Student: This site on a Pseudomonadota ankyrin repeat protein mixes acidic side chains with exposed aromatic and aliphatic ones. How does a 71-residue minibinder satisfy both charge and grease?

The target: MRTDLCLALMTDTDPDWYELRNALYAGDYDRSAALVASRPELIHLMNGIGETVLHFLAVENDQAAVAWLHSRGADVNTKNSFKEPVVFEVAALGYKELFLWLVTAGADPFTEGSDGQGIVDHLLEYDKDEMVDWVRSQVNGL

The starting binder: ELSLEEIEELVNEAAKSKNIEELLIELAKRLTTKEQAKVFLKVALAVSEKLGKKLKKAFNAAKHVLRKKFF

In silico complex, binder last:
């Protein structure tokens, strides 16, 4: 196994990434605004598994924080270190309202994840057959 | 206290079990360092790409445990 070579590929997380996440978790939008104003690139930084703060909070089903970050220019189409788009993870977790919000905000439900798979194949791999039916009912062409 | 080599071995042994999801979750909960979590994720991902749907589902469950704990 080539595990030792892979260990060097994940980088340390910037402490301000956690500061922004924690402020949004607390609903402290004044602190969040001050952090982003002082360091605008912060909304694009990724943690050690390739999640921006928006990606992290989408996985936590925090639509208000996700929408706030999007209004400040955060990208709804990022992929984590495992090539999983935000919208795929949200769908696999069953967060239907947030999924629809993300698509309306510009998340591409036709994007490709790991090995070039689409969202339907992703959901099937994770035994989310009900969510396959649901996303197909909401998005033509899936 | 688990060595990186032990983590690799335990992931590979779990991949051979019909209880793979439970075993990977239990192993993930035993990890105490970010370096251990990185090794776990790299090995589990590599094995999941070879072995199919059950392993990918188990990998995802363990990823979420580690995500909350270390990342």
């Amino acid at each position: 196994m080539r595990t030792d070579l892979c260990l060097a590929l994940m980088t340390d997380t910037d402490p301000d990434w956690y500061e922004l996440r924690n402020a949004l978790y607390a609903g402290d939008y004044d602190r969040s605004a001050a952090l982003v104003a002082s360091r605008p690139e912060l909304i694009h930084l990724m943690n050690g598994i390739g999640e921006t703060v928006l990606h992290f909070l989408a996985v936590e089903n925090d639509q208000a924080a996700v929408a706030w970050l999007h209004s400040r220019g955060a990208d709804v189409n990022t992929k984590n270190s495992f090539k999983e788009p935000v919208v795929f993870e949200v769908a696999a977790l069953g967060y239907k309202e947030l999924f629809l919000w993300l698509v309306t905000a510009g998340a591409d439900p036709f994007t490709e994840g790991s090995d070039g798979q689409g969202i339907v194949d992703h959901l099937l791999e994770y035994d989310k057959d009900e969510m396959v039916d649901w996303v197909r009912s909401q998005v033509n062409g899936l | 206290e688990l060595s990186l080599e032990e983590i690799e071995e335990l992931v590979n042994e779990a991949a051979k079990s019909k209880n793979i999801e439970e075993l990977l979750i239990e192993l993930a909960k035993r990890l105490t360092t970010k370096e251990q979590a990185k090794v776990f994720l790299k090995v589990a991902l590599a094995v999941s790409e070879k072995l199919g749907k059950k392993l990918k589902k188990a990998f995802n469950a363990a990823k979420h445990v580690l995500r909350k704990k270390f990342f």

Tutor: Take the candidates in turn. Structures and binding changes alike come from computed predictions, not measurements. Substitutions are always in the binder; the residues they touch are the target's.

Student: Leucine 41 to phenylalanine, lysine 63 to tyrosine, arginine 67 to isoleucine, phenylalanine 71 to isoleucine. Originally, 41 touches Met10 and Phe82, 63 pairs with Glu84 and Glu89, 67 with Glu51 and Glu60, and 71 meets Gly48 and Ile49. How would you categorise this?

Tutor: Predicted to be strongly affinity-reducing. No reliable pose emerges, plausibly because two cations serving four glutamates are gone.

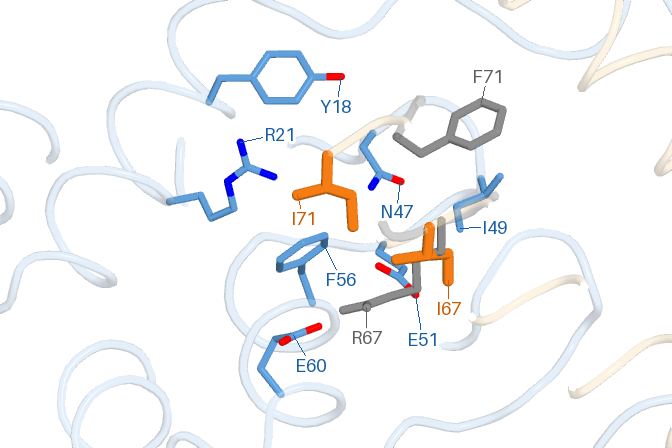
Arginine 67 and phenylalanine 71 to isoleucine, overlaid on the earlier pose near target Ile49, Glu51 and Glu60, with old side chains gray, new orange and target residues blue. In every panel, a dashed line is a polar contact in that particular model; the text goes by what most predictions agree on, which may be fewer bonds.

Student: Lysine 42 to aspartate, leucine 45 to histidine, glutamate 49 to lysine, lysine 56 to leucine. On helix 3, 42 touches Cys6 and Met10, 45 touches Phe82, and 49 nothing steadily; on helix 4, 56 pairs with Glu125. A stronger binder?

Tutor: Yes, predicted much stronger, and now the current lead. The pose shifts: binder Lys49 pairs with Asp115 and Glu125, Leu56 lies against Glu125 and Tyr126, and Lys54 reaches Asp127 and Asp129. Reversing a charge beside acids probably helps, though no substitution is isolated.

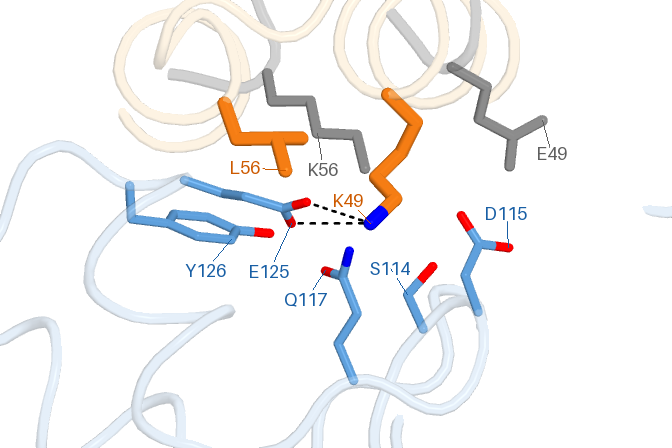
Glutamate 49 to lysine and lysine 56 to leucine, with target Asp115, Glu125 and Tyr126.

Student: Glutamate 8 to alanine, lysine 34 to arginine, phenylalanine 59 to serine, arginine 67 to tryptophan. Besides 67's salt bridges, the old residues contact Met1, Thr13 and Phe82, respectively. An upgrade?

Tutor: No, a large predicted downgrade, without a dependable pose. Serine probably cannot cover Phe82, and tryptophan offers the glutamates no charge.

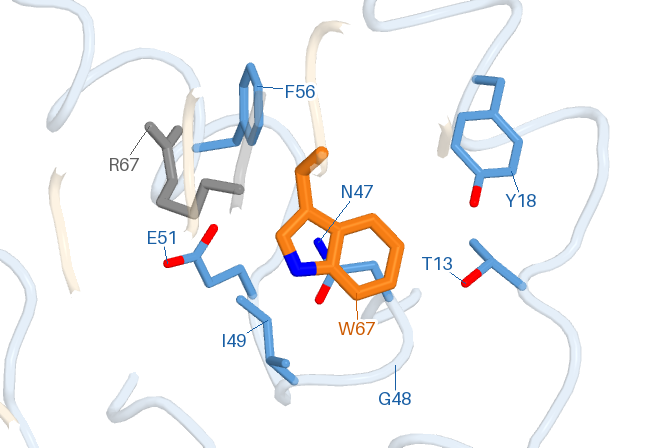
Arginine 67 to tryptophan, with target Ile49, Glu51 and Phe56.

Student: On helix 4, leucine 56 to isoleucine, phenylalanine 59 to tyrosine, asparagine 60 to glutamine, arginine 67 to phenylalanine. These touch Glu125, Phe82, Tyr126 and Glu51, respectively. Better affinity than the current lead?

Tutor: No, far poorer predicted affinity, and the placement is uncertain. Three substitutions are conservative, so suspicion falls on removing the arginine.

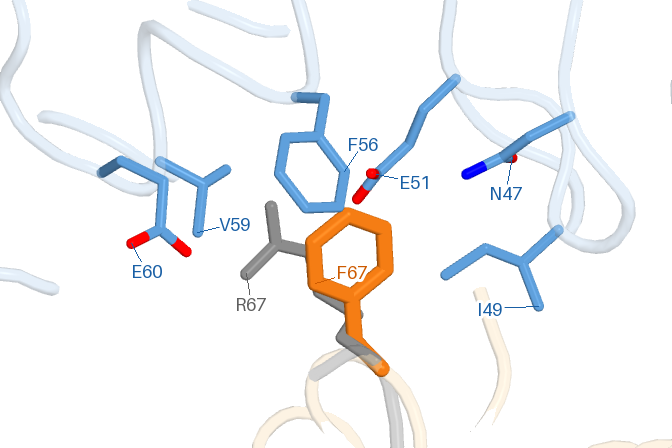
Arginine 67 to phenylalanine, overlaid near target Glu51, Phe56 and Glu60.

Student: Glutamate 35 to aspartate, arginine 67 to glutamate, lysine 68 to arginine, phenylalanine 71 to histidine. Currently 35 touches Met10, 67 pairs with Glu60, 68 grazes it, and 71 meets Ile49. What happens to recognition?

Tutor: Predicted recognition suffers greatly, leaving no convincing pose. An acid facing Glu51 and Glu60 would likely be repelled.

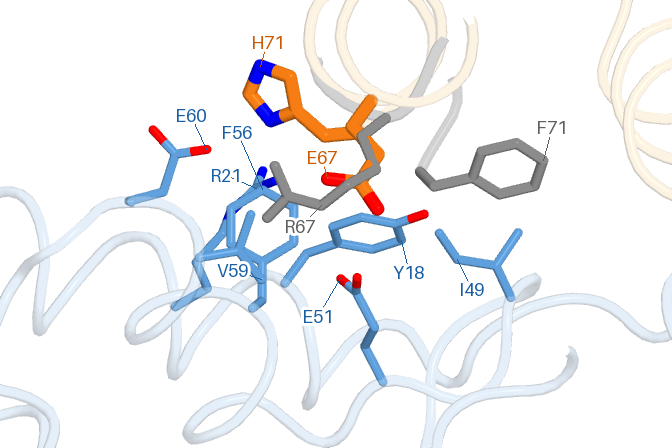
Arginine 67 to glutamate and phenylalanine 71 to histidine, overlaid near target Tyr18, Glu51 and Glu60.

Student: Leucine 23 to alanine, asparagine 60 to glutamate, histidine 64 to methionine, lysine 68 to arginine. Position 60 touches Tyr126, 68 grazes target Glu60, and the others lack steady contacts. Which category?

Tutor: Affinity-enhancing in the prediction, so it becomes the current lead. Binder Glu60 adds Leu93 and a salt bridge to Lys128, Met64 covers Val59 and Leu93, and Arg68 pairs with target Glu60. Hydrophobic burial and charge pairing may both contribute.

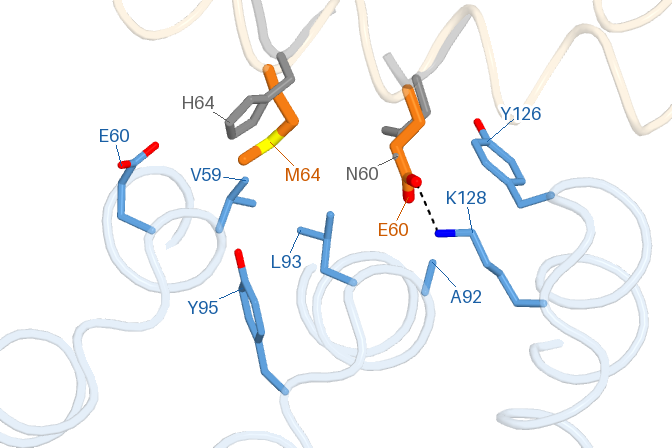
Asparagine 60 to glutamate and histidine 64 to methionine, with target Val59, Leu93 and Lys128.

Student: Lysine 38 to tyrosine, leucine 56 to alanine, arginine 67 to tyrosine, arginine 68 to valine. Position 38 touches Ile49, 56 touches Tyr126, and both arginines pair with target Glu60. Does it bind more strongly?

Tutor: No, it is predicted far weaker, with no trustworthy pose. Stripping both partners from that glutamate is a plausible cause.

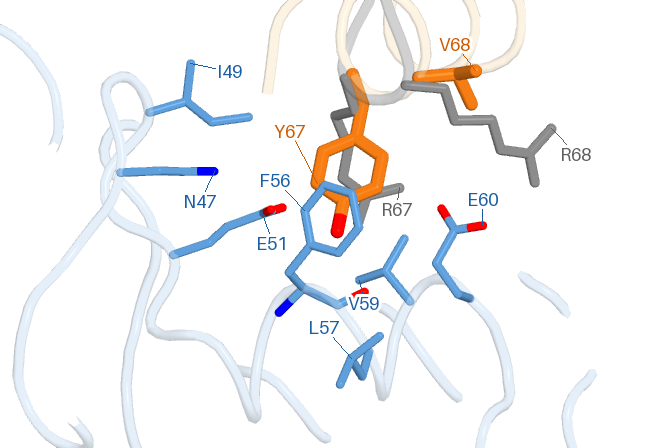
Arginine 67 to tyrosine and arginine 68 to valine, overlaid near target Glu51 and Glu60.

Student: Lysine 49 to glutamine and lysine 53 to asparagine. The first pairs with Asp115 and Glu125; the second, in a loop, brushes Glu125. Is that an upgrade?

Tutor: No, a predicted downgrade. Binder Asn53 touches Glu125, but neutral Gln49 only skims Ser114 and Asp115. Binder Glu60 also loses Lys128 and approaches Glu84 and Glu89, so poorer charge matching seems likely.

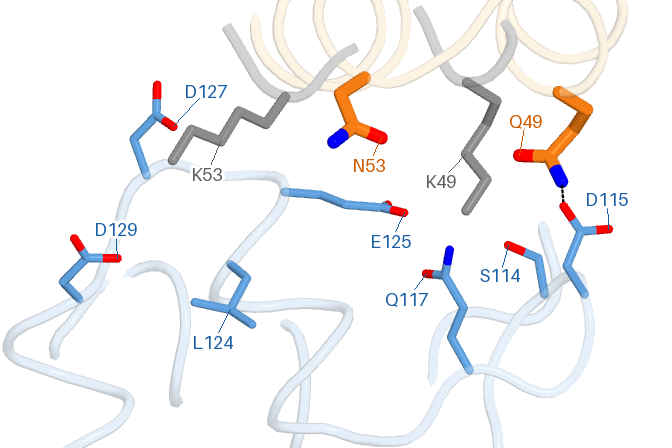
Lysine 49 to glutamine and lysine 53 to asparagine, with target Asp115 and Glu125.

Student: Leucine 41 to asparagine and leucine 56 to tyrosine, where 41 rests on Phe82 and 56 on Glu125 and Tyr126. Does affinity beat the current lead's?

Tutor: No, computed affinity is much poorer. Both keep their partners, but binder Lys49 loses Glu125 and Lys63 leaves Phe82. A polar amide may suit Phe82 badly, or tyrosine may crowd its neighbours.

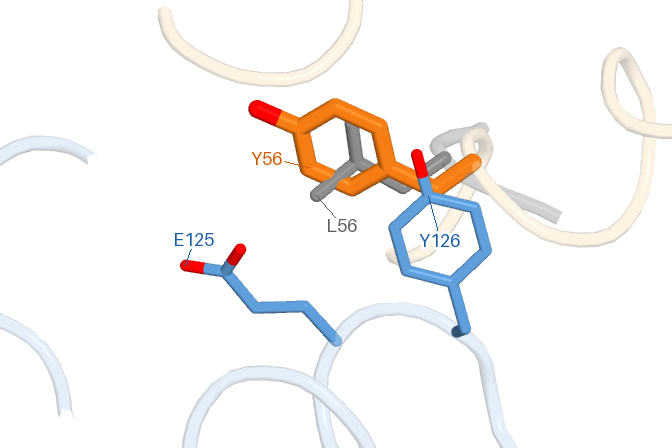
Leucine 56 to tyrosine, with target Glu125 and Tyr126.

Student: Lysine 49 to glutamine, with lysine 63 to asparagine. Each lysine pairs with two acids, and 63 also touches Phe82. How does recognition fare?

Tutor: It suffers badly in the model. Neither amide holds a steady contact, and binder Phe59 leaves Phe82. This drop exceeds the earlier one with Gln49, suggesting Lys63 matters too.

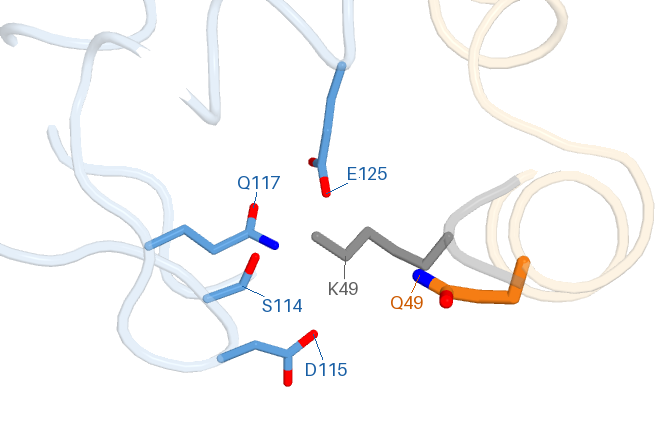
Lysine 49 to glutamine, with target Asp115, Gln117 and Glu125.

Student: Aspartate 42 to tyrosine, phenylalanine 59 to histidine, glutamate 60 to aspartate, phenylalanine 71 to asparagine. Position 42 grazes Phe82, 59 rests on it, 60 reaches Leu93 and Lys128, and 71 meets Ile49. Your category?

Tutor: Sharply affinity-reducing, by prediction. The pose is unresolved although binder Arg67 remains, perhaps because both phenylalanines give way to polar residues.

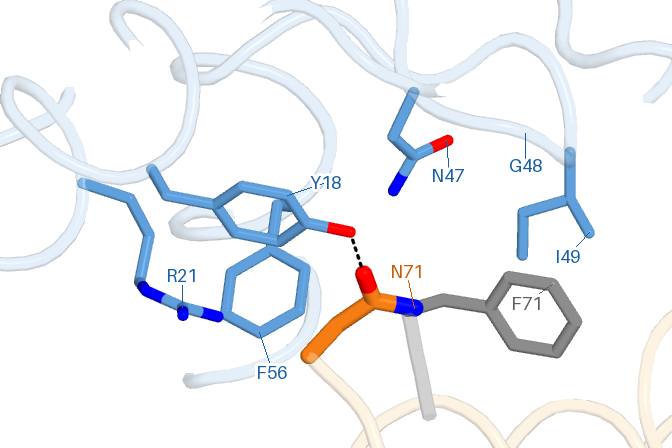
Phenylalanine 71 to asparagine, with target Tyr18, Asn47 and Ile49.

Student: Lysine 38 to phenylalanine, lysine 49 to tryptophan, glutamate 60 to glutamine, arginine 68 to glutamine. Position 38 touches Ile49; the rest form salt bridges. Is this one stronger?

Tutor: No, predicted weaker, in a different pose. Binder Phe38 finds Arg21, Asn22 and Tyr25, Trp49 finds Phe82 and Glu84, and Gln60 hydrogen-bonds to Tyr95. These apparently cannot repay the lost charge pairs.

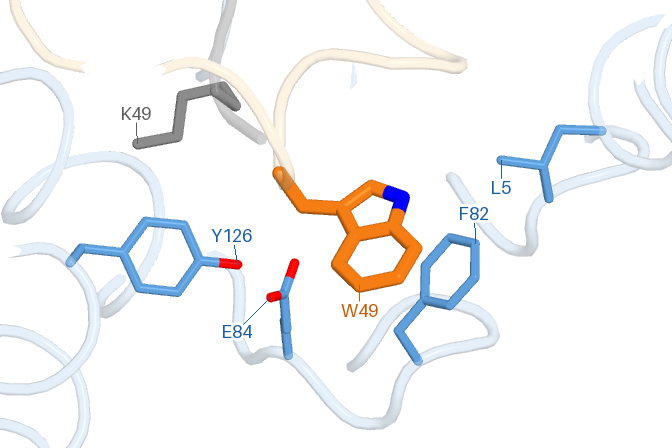
Lysine 49 to tryptophan, with the old binder overlaid on the new pose, near target Phe82 and Glu84.

Student: Glutamate 1 to serine, at the terminus, and isoleucine 20 to proline, in helix 2. Neither position touches the target steadily. An upgrade?

Tutor: Yes, a predicted upgrade, and the new current lead. Both remain off the interface, while binder Glu35 gains Leu7 and Lys54 regains Asp129. Any effect is presumably indirect; the contacts don't reveal how.

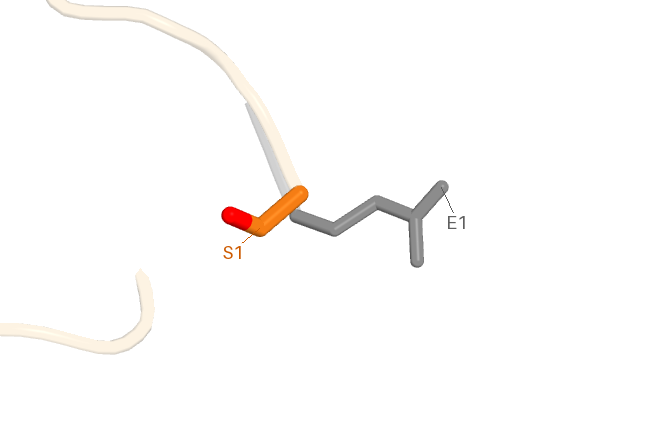
Glutamate 1 to serine, with no target residue close enough to draw.

Student: Aspartate 42 to tyrosine and lysine 49 to phenylalanine. The aspartate grazes Phe82; the lysine engages Asp115, Glu125 and Gln117. Better affinity?

Tutor: No, much poorer predicted affinity. The pose shifts, with binder Tyr42 touching Leu5, Ala8, Ser81 and Phe82, and Phe49 lying against Ser114 and Asp115. Extra packing seemingly cannot replace the salt bridges.

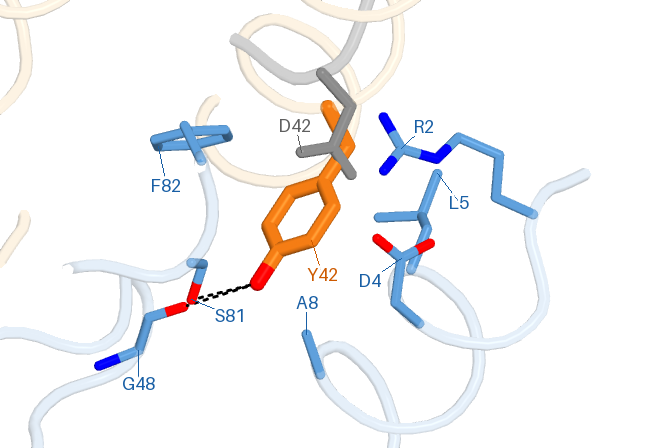
Aspartate 42 to tyrosine, with target Leu5, Ser81 and Phe82.

Student: Leucine 2 to proline, leucine 10 to glycine, isoleucine 25 to valine, glutamate 60 to methionine. Only 60 has steady contacts: Leu93, Tyr126 and Lys128. What about recognition?

Tutor: Predicted recognition looks essentially the same, so the current lead stays. Binder Met60 keeps Leu93 and Tyr126 without the salt bridge, hinting that packing there matters more than charge.

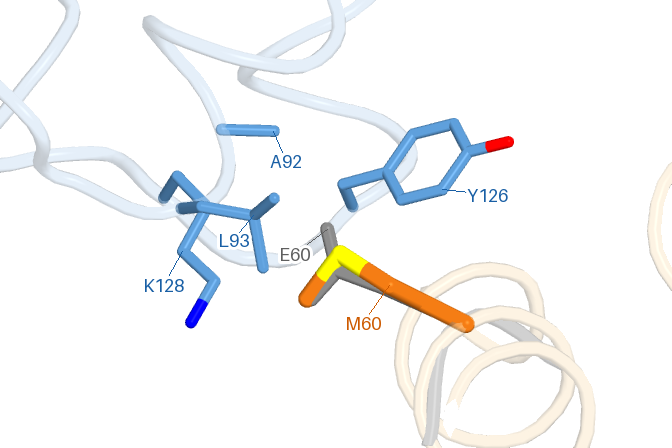
Glutamate 60 to methionine, with target Leu93, Tyr126 and Lys128.

Student: Glutamate 35 to valine, leucine 41 to arginine, leucine 56 to methionine, lysine 57 to isoleucine. These touch Leu7 and Met10, Phe82, Glu125 and Tyr126, and Asp127, respectively. Which category?

Tutor: Predicted to be heavily affinity-reducing. The pose shifts, binder Val35 loses its contacts, and Arg41 touches Ile49 and Phe82. Placing charge against hydrophobic groups may hurt, but the cause isn't isolated.

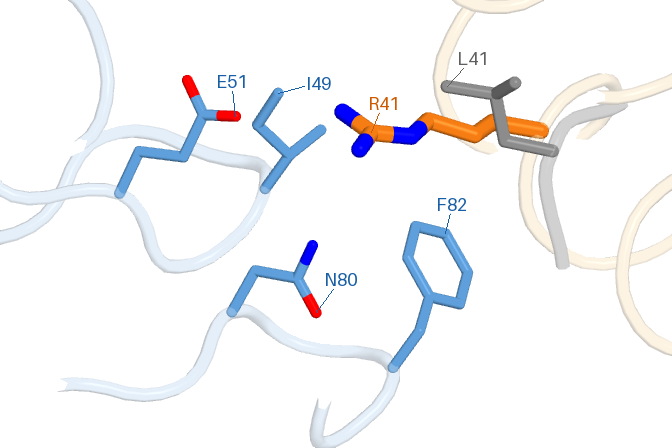
Leucine 41 to arginine, with target Ile49 and Phe82.

Student: Which design comes out best?

Tutor: The one completed by binder Ser1 and Pro20, predicted far better than the start: SLSLEEIEELVNEAAKSKNPEEALIELAKRLTTKEQAKVFLDVAHAVSKKLGKKLLKAFEAAKMVLRRKFF

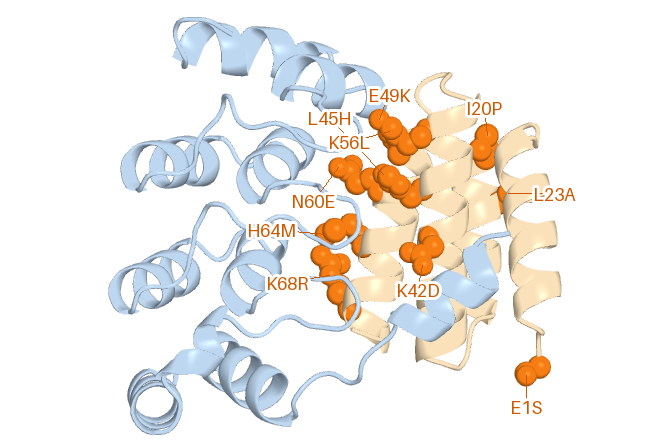
The final complex, target pale blue and binder pale orange, with side chains differing from the start as orange spheres.

Student: So what does this target want?

Tutor: The predictions favor cations facing its acids: binder Lys49 at Asp115 and Glu125, Lys54 at Asp127 and Asp129, Lys63 at Glu84 and Glu89, and Arg67 at Glu51 and Glu60, supported by Arg68. They also favor hydrophobic cover: binder Leu41 and Phe59 on Phe82, Leu56 on Tyr126, Met64 on Val59 and Leu93, and Phe71 on Ile49. Position 60 appears to accept glutamate or methionine.

They disfavor removing the charge at 49, 63 or 67, even for an aromatic ring, and putting polar residues at 41, 59 or 71. Since substitutions always came in groups, each preference remains an inference.